Designing a nanobody against a putative TIGR02646 family protein

Our target is a putative TIGR02646 family protein from Leptotrichia.

Target sequence: MITEIFLTSCSDENTCGHWKQSDWDNKLFINPVEENPEEYFSYSIRTGKIIPKEEIGLKYEKAIKTIEILNLNENKLCEYRKKYINQIINSIRNFKNDDEKIEIINYFDELPTLKKFLIGNIKIL

Starting nanobody, numbered sequentially like the target: QVQLVESGGGLVQAGGSLRLSCAASGSISKSSSRGWYRQAPGKQRDFLAVIFPSGVSIYADSVKGRFTISRDNAKNTAYLQMNSLKVEDTAVYYCAAKDPRKGRRRYWGQGTQVTVSS

Co-folded model of the target and the binder:
């Protein structure tokens, strides 16, 4: 789609490709101030990796590019997210009541997007 | 005006016990959770335990089995019983209260020093 517009504009052969490629890269960057990360990202509970929520399409491409540019799965970040996930899972393990589990999860202030993900997946925790 | 005051800190030998108290004054709601944290020099503040109004309590793995959190709603006071103390438990201990109606706002006490000697 953007590539089609880029290729259409690049029918002028060599010079158009350089200019249009720069514009294409800007459209793949997720602006966290203007866009909701919950639309783009999910998490691996086991590994602590942040992953694309979609498997194909523009949202997938923007998520992959953002993860790459910002190095969101650098080893220390993954270990930090994994430690946080395990702390929460171990804290809620012995409770059946989802309201109690949500109360426990909400007590911790760190990693608000991951926290929302865990609350949204409370049934499989 | 919400105010939390820790007491019960001091010097204790390894293997010993201390009981910390956190008295709350002002309008701290009984619906607020009560928590304990600690901070050693040059380190970040670490979560230790929290007790909810329901009586549900959770602990950090590092203190589970040695520390017990409790609360007395009539006195608006929370307690941390610390047993089998180790030198690495040496820190400033902070009480906290969090009201679920007030979003992320957490009220802190001024801290009490606990020093565990070998």
């Amino acid at each position: 789609m953007i590539t089609e517009i880029f290729l259409t504009s690049c029918s002028d052969e060599n010079t158009c490709g350089h200019w249009k490629q720069s514009d294409w890269d800007n459209k793949l960057f997720i602006n966290p101030v203007e866009e909701n990360p919950e639309e783009y990202f999910s998490y691996s509970i086991r590994t602590g990796k942040i992953i694309p929520k979609e498997e194909i399409g523009l949202k997938y491409e923007k998520a992959i590019k953002t993860i790459e540019i910002l190095n969101l799965n650098e080893n220390k970040l993954c270990e930090y997210r994994k430690k946080y996930i395990n702390q929460i899972i171990n804290s809620i393990r012995n409770f059946k009541n989802d309201d109690e589990k949500i109360e426990i999860i909400n007590y911790f202030d760190e990693l608000p997007t991951l926290k929302k993900f865990l609350i949204g997946n409370i049934k499989i925790l | 005006q919400v105010q939390l005051v820790e007491s019960g800190g001091g010097l204790v030998q390894a293997g010993g016990s201390l009981r910390l108290s956190c008295a709350a004054s002002g309008s701290i709601s009984k619906s607020s959770s009560r928590g304990w944290y600690r901070q050693a020099p040059g380190k970040q503040r670490d979560f230790l335990a929290v007790i909810f109004p329901s009586g549900v309590s959770i602990y950090a793995d590092s203190v589970k089995g040695r520390f017990t959190i409790s609360r007395d709603n009539a006195k608006n006071t929370a307690y941390l019983q610390m047993n089998s103390l180790k030198v690495e438990d040496t820190a400033v201990y902070y009480c906290a209260a969090k009201d679920p109606r007030k979003g992320r706002r957490r009220y802190w006490g001024q801290g009490t020093q606990v020093t565990v000697s070998s």

Every structure and every effect on binding here is a model's prediction, presumably a reasonable guess, but never a measurement.

We begin with two substitutions in the nanobody, S33→M in CDR1 and F52→Y in CDR2, and predicted binding is much weaker. In the starting design, our baseline, both residues lie against the target's Y107, and F52 also touches its E103 and I104. The added bulk may crowd this helix, but the model cannot place the variant with confidence, so we keep the baseline.

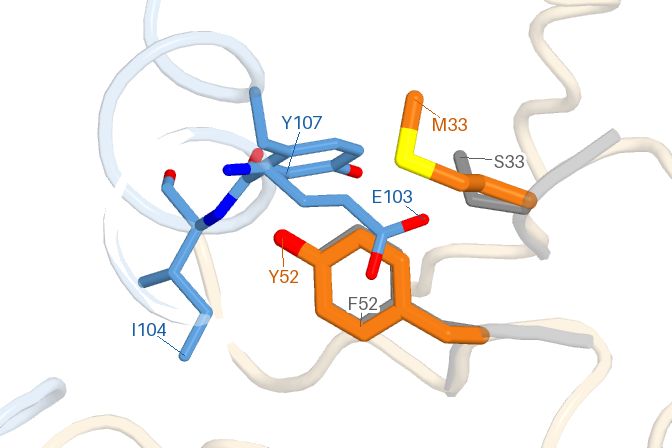
F52→Y and S33→M, laid onto the earlier pose near target E103, I104 and Y107, with old side chains gray, new ones orange and target residues blue. Throughout, dashed lines are the polar contacts of just the one model drawn; only those that persist from model to model count as bonds in the text.

Round two pairs V56→R in CDR2 with R106→L in CDR3, and it comes out far behind in the prediction. V56 rests on the target's F95, while R106 hydrogen-bonds to the backbone of target Y107 and forms a salt bridge with D109. A leucine side chain can do neither of R106's jobs, though without a reliable pose we cannot assign blame.

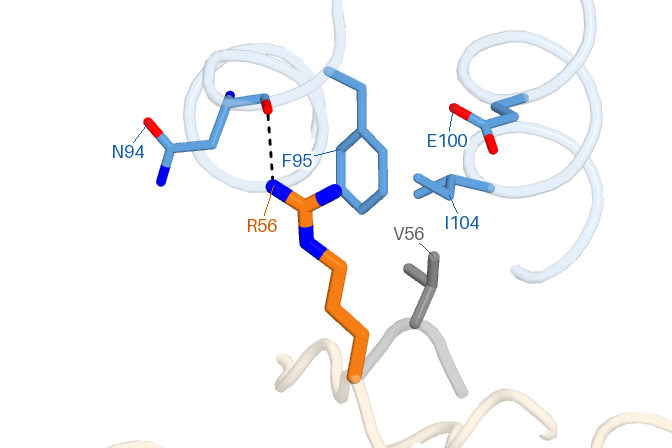
V56→R beside target N94, F95, E100 and I104.

Next come F52→L and P53→I, neighbours in CDR2, and this design is predicted to bind far more tightly. L52 keeps the phenylalanine's contacts with target E103, I104 and Y107. P53 had no steady contact, but I53 hydrogen-bonds to E103 through its backbone, and the nanobody's S54 now bonds to that glutamate through both backbone and side chain. In CDR3, R104 settles against target D109, while I58 in CDR2 loses touch with target F108.

Proline has no backbone NH to donate, so replacing it plausibly helps the loop engage the glutamate, although the leucine may contribute too. Both substitutions enter the baseline.

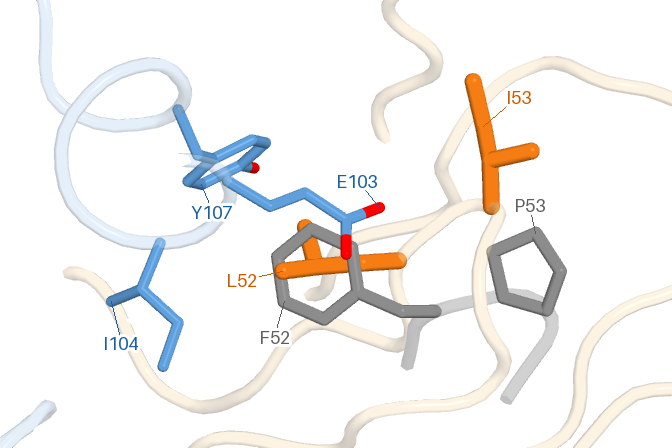
F52→L and P53→I with target E103, I104 and Y107.

In round four we have V56→R and R106→K, and the predicted effect is strongly negative. V56 was packed against target F95, E100 and I104. The arginine retains F95, adds a salt bridge to E100 and bonds to the backbone of N94. K106 pairs with target D109 but gives up R106's hold on Y107. The nanobody also shifts: S33 gains hydrogen bonds, while Y37 and L52 lose interactions with target Y107 and S54 loses its backbone bond to E103. Those losses may outweigh the new charge pairs, and the baseline stands.

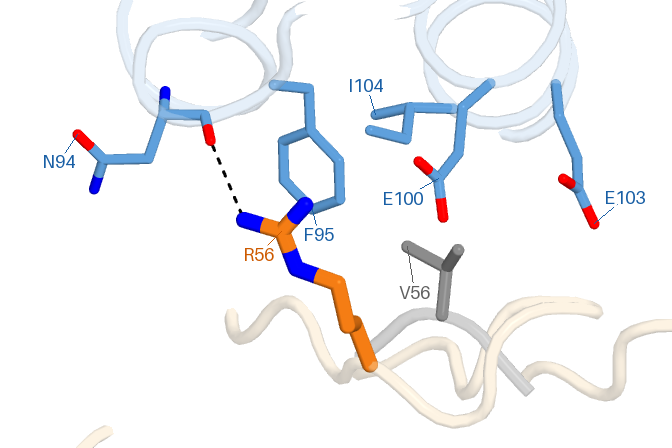
V56→R among target N94, F95, E100, E103 and I104.

With V56→R and R104→M, predicted binding is again much weaker. R56 makes the same contacts as in the previous round, and the nanobody moves in a similar way. Methionine finds no steady partner where R104 had a salt bridge to target D109. Attractive contacts at one residue evidently do not guarantee a better interface overall.

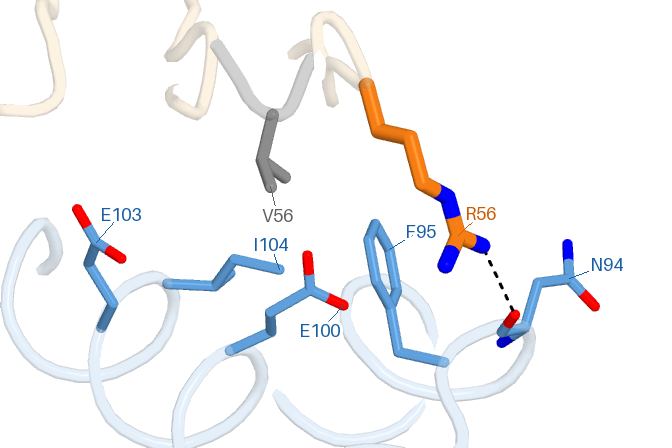
V56→R with target N94, F95, E100, E103 and I104.

Round six puts two tyrosines into CDR2, V56→Y and I58→Y, and the result is predicted to bind far more weakly. The original side chains share the target's F95 and I104, with I58 also reaching S91. Two large rings may be too much for that space, but the model offers no dependable arrangement to check.

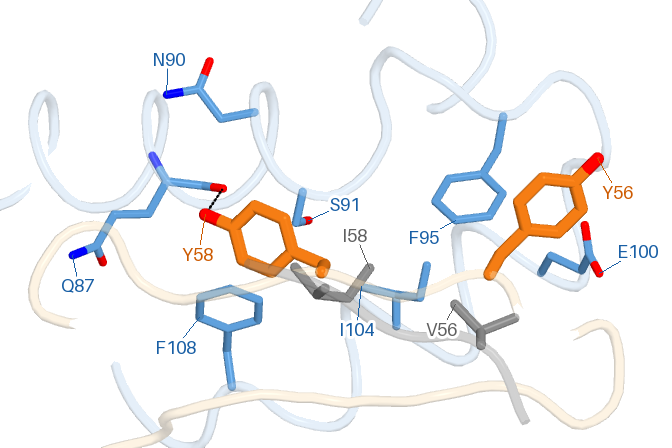
I58→Y and V56→Y near target S91, F95, E100, I104 and F108.

Now take K98→R and R106→L, both in CDR3, which fall far behind in the prediction. K98 bonded to the backbone of target N106 and Y107 and paired with D109. In a shifted pose, R98 lies along the helix and pairs with E103 instead. L106 still touches target Y107 but lacks R106's hydrogen bond. Neither position now offers D109 a charge partner, which may be the cost.

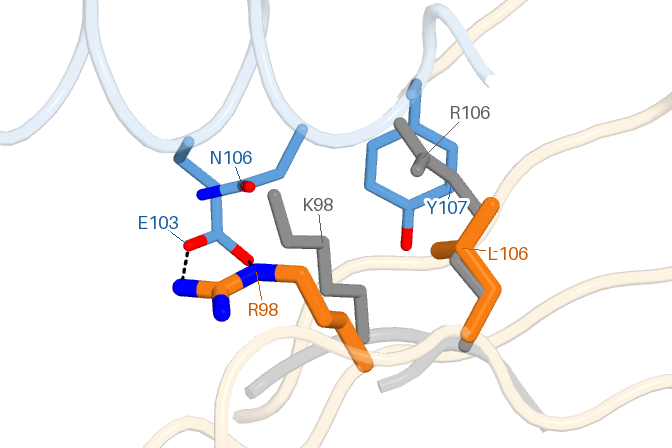
K98→R and R106→L near target E103, N106 and Y107, with the old binder laid onto the new pose.

For G35→I in CDR1 together with R106→D, the predicted effect is heavily negative. G35 only grazes the target's Y107, and a branched side chain might collide with it. Aspartate replaces a hydrogen-bond donor with a negative charge near the target's acidic D109 and E110. Both explanations are inferences, since no convincing complex emerges.

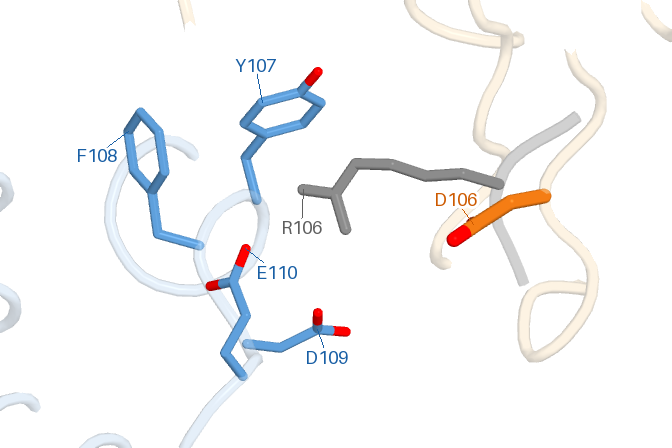
R106→D, laid onto the earlier pose near target Y107, F108, D109 and E110.

Round nine brings V50→K and L52→Q to CDR2, and predicted binding is far weaker. Both original residues pack against target Y107, and L52 also covers E103 and I104. The new pose is uncertain, but burying a charge and an amide against an aromatic ring and an isoleucine would probably be costly.

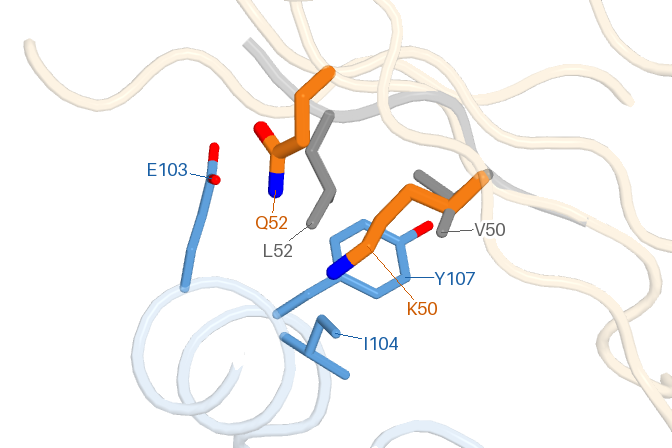
L52→Q and V50→K, laid onto the earlier pose by target E103, I104 and Y107.

The combination of K98→Y and R106→M is predicted to bind much more weakly. Both new side chains lie against target N106 and Y107, and Y98 hydrogen-bonds to each of them. However, K98's salt bridge to D109 is gone, and as the nanobody shifts, its framework F47 leaves target F108. Neutral packing seems a poor exchange for positive charge beside this acidic surface.

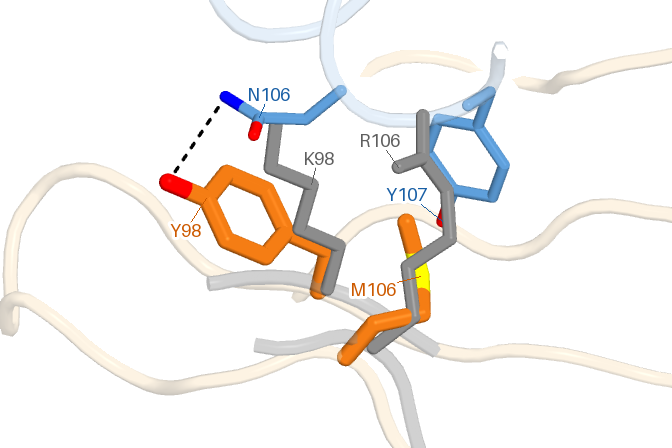
K98→Y and R106→M at target N106 and Y107, with the old binder laid onto the new pose.

Two threonines follow, V50→T and K98→T, and they come out far behind in the prediction. The first puts a hydroxyl where valine meets target Y107. The second is uncharged and probably too short to reach D109 as lysine did. With the placement unresolved, we cannot say which matters more.

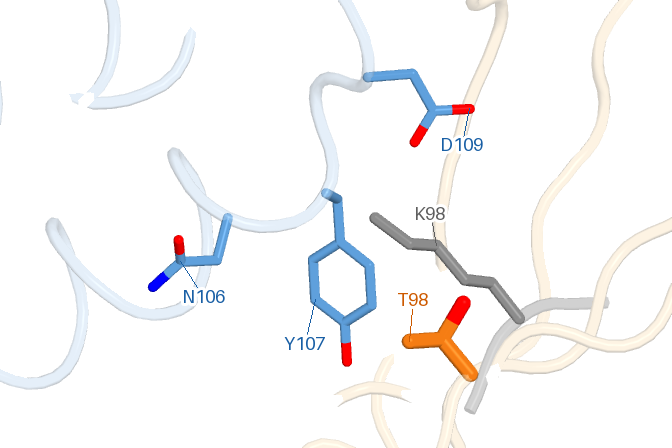
K98→T near target N106, Y107 and D109.

Round twelve combines S54→K with K98→R, and the predicted effect is sharply negative. Lysine might seem a natural partner for target E103, yet it hardly reaches the residue to which serine was hydrogen-bonded. R98 keeps the salt bridge to target D109 but loses K98's contacts with N106 and Y107. New framework contacts, including one from D46 to target K83, apparently fail to compensate.

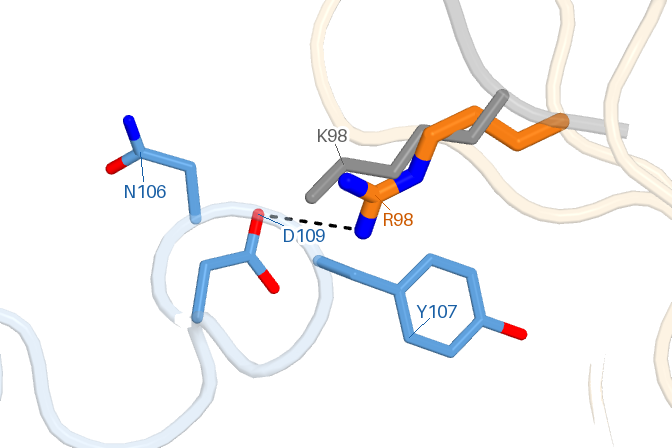
K98→R beside target N106, Y107 and D109.

When we make S54→E and R104→T, predicted binding is much weaker. Glutamate would face the like charge of target E103, where serine made hydrogen bonds, and threonine cannot reproduce R104's salt bridge with target D109. Both changes look electrostatically unhelpful, though the model settles on no clear pose.

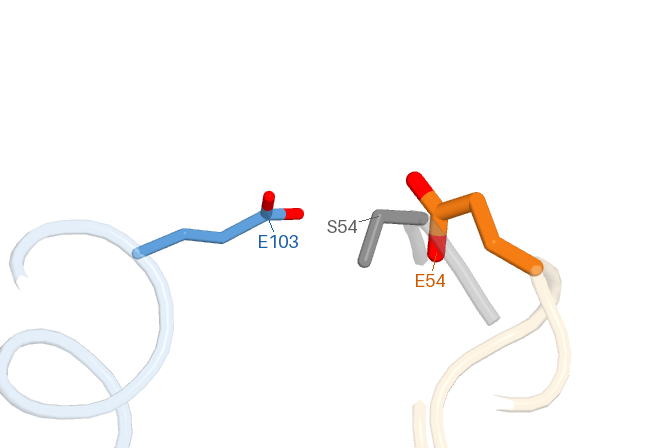
S54→E next to target E103.

S33→A with S54→V also lands far behind in the prediction. Each removes a serine hydroxyl, one beside target Y107 and the other bonded to E103. Losing that bond could matter, but there is no trustworthy structure to show it.

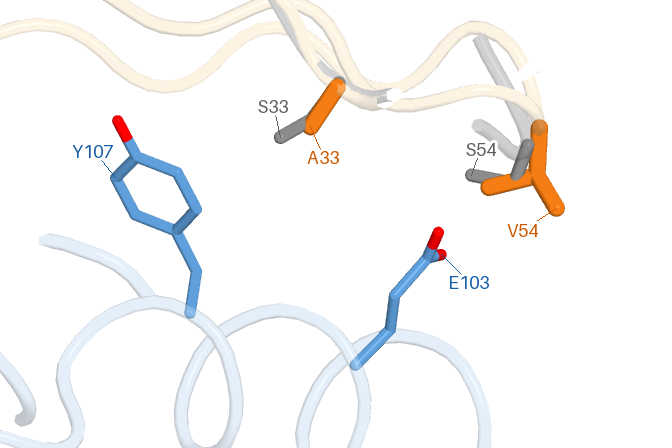
S54→V and S33→A, laid onto the earlier pose near target E103 and Y107.

In round fifteen, S33→T and S54→E give a design predicted to bind far more weakly. Threonine keeps the hydroxyl but adds a methyl group beside target Y107, while glutamate again risks repelling E103. The pose is indeterminate, and we still have the baseline from round three.

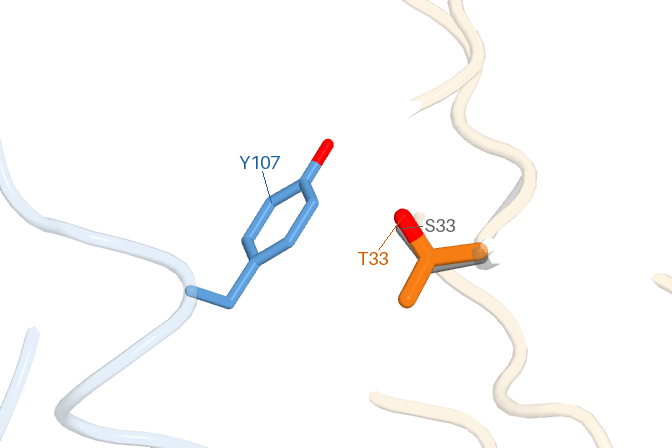
S33→T, laid onto the earlier pose beside target Y107.

Then we try I58→S with K98→R, and predicted binding is stronger. I58 packed on target S91, F95 and I104, whereas the smaller serine keeps I104 and hydrogen-bonds to the backbone of S91. R98 trades the salt bridge with target D109 for one with E103 and lies along N106 and Y107. The nanobody shifts, with S33 gaining hydrogen bonds to E103 and Y107, while L52 leaves I104 and Y107 and Y37 loses a hydrogen bond to Y107.

Round seven showed a similar shift and the same R98 contacts, so those alone cannot explain the gain. Perhaps S58 suits the new position, or it matters that R106 is still there to pair with target D109. We carry both substitutions forward.

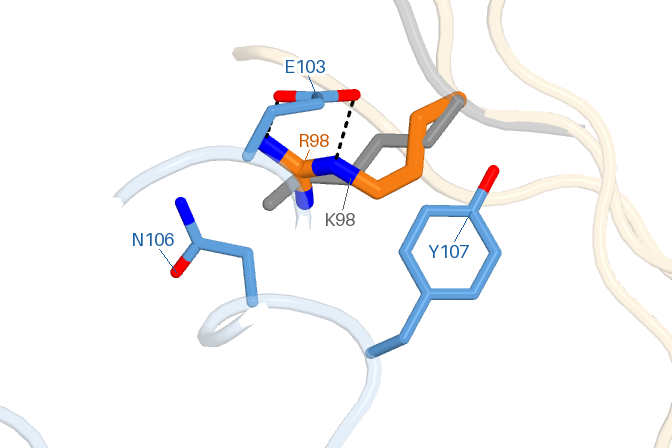
K98→R with target E103, N106 and Y107, the old binder laid onto the new pose.

On this baseline, V56→R and R106→K come out ahead in the prediction. Valine touched target F95 and E100; arginine stays on F95, forms a salt bridge with E100 and bonds to the backbone of N94. K106 preserves the salt bridge to target D109. Nearby, L52 gains packing on target F95 and I104, and S58 on F95.

This very pair fared badly in round four, so its effect depends on having S58, R98 or both. A reasonable reading is that the nanobody has already moved into a position that accommodates R56. Both substitutions join the baseline.

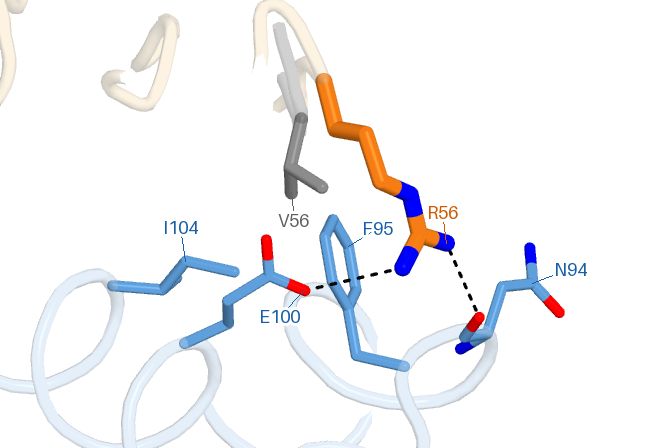
V56→R against target N94, F95, E100 and I104.

Round eighteen introduces G35→T and R56→F, and the predicted effect is strongly negative. Phenylalanine could pack on target F95, but its ring cannot supply the salt bridge to E100 or the hydrogen bond to N94. Threonine adds bulk where glycine just brushes target Y107. No well-defined pose separates these possibilities, and the baseline is unchanged.

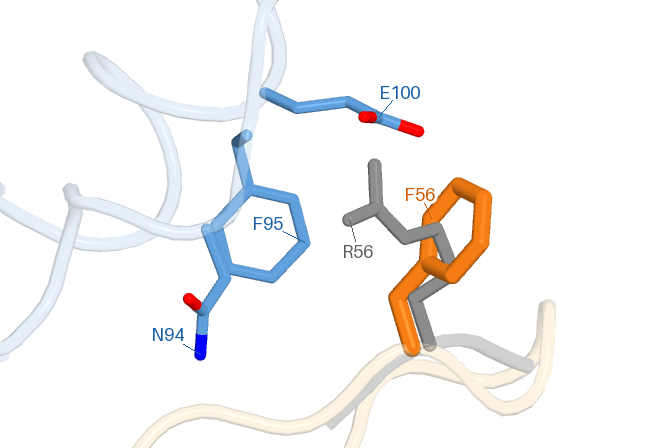
R56→F near target N94, F95 and E100.

The best design overall is therefore the one from round seventeen, carrying F52→L, P53→I, V56→R, I58→S, K98→R and R106→K. It has a confidently modelled interface and is predicted to bind far more tightly than the start.

Final nanobody sequence: QVQLVESGGGLVQAGGSLRLSCAASGSISKSSSRGWYRQAPGKQRDFLAVILISGRSSYADSVKGRFTISRDNAKNTAYLQMNSLKVEDTAVYYCAARDPRKGRRKYWGQGTQVTVSS

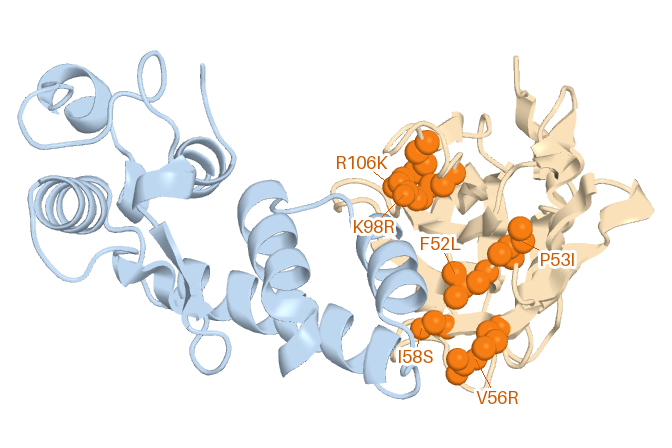
The whole final complex, with the target pale blue, the binder pale orange and side chains that differ from the start as orange spheres.

So what does this target want? The predictions favor a close fit around its Y107, with the nanobody's S33, R34 and Y37 providing hydrogen bonds and F47 and V50 providing hydrophobic packing. They favor leucine at nanobody position 52, against target F95 and I104, next to isoleucine in place of proline at 53. Small hydroxyl side chains suit positions 54 and 58, which in the final model bond to target E100 and the backbone of S91. Positive charges should meet the target's acids, with R56 facing E100, R98 facing E103 and K106 facing D109, although both arginines pay off only in the right company.

The predictions argue against bulk at nanobody positions 33 and 35, polar replacements at 50 and 52, aromatic rings at 56 and 58, acids at 54 and 106, and removing positive charge from CDR3. Because every round changed two residues, these are lessons about combinations, and a pair that falls behind on one baseline can come out ahead on another.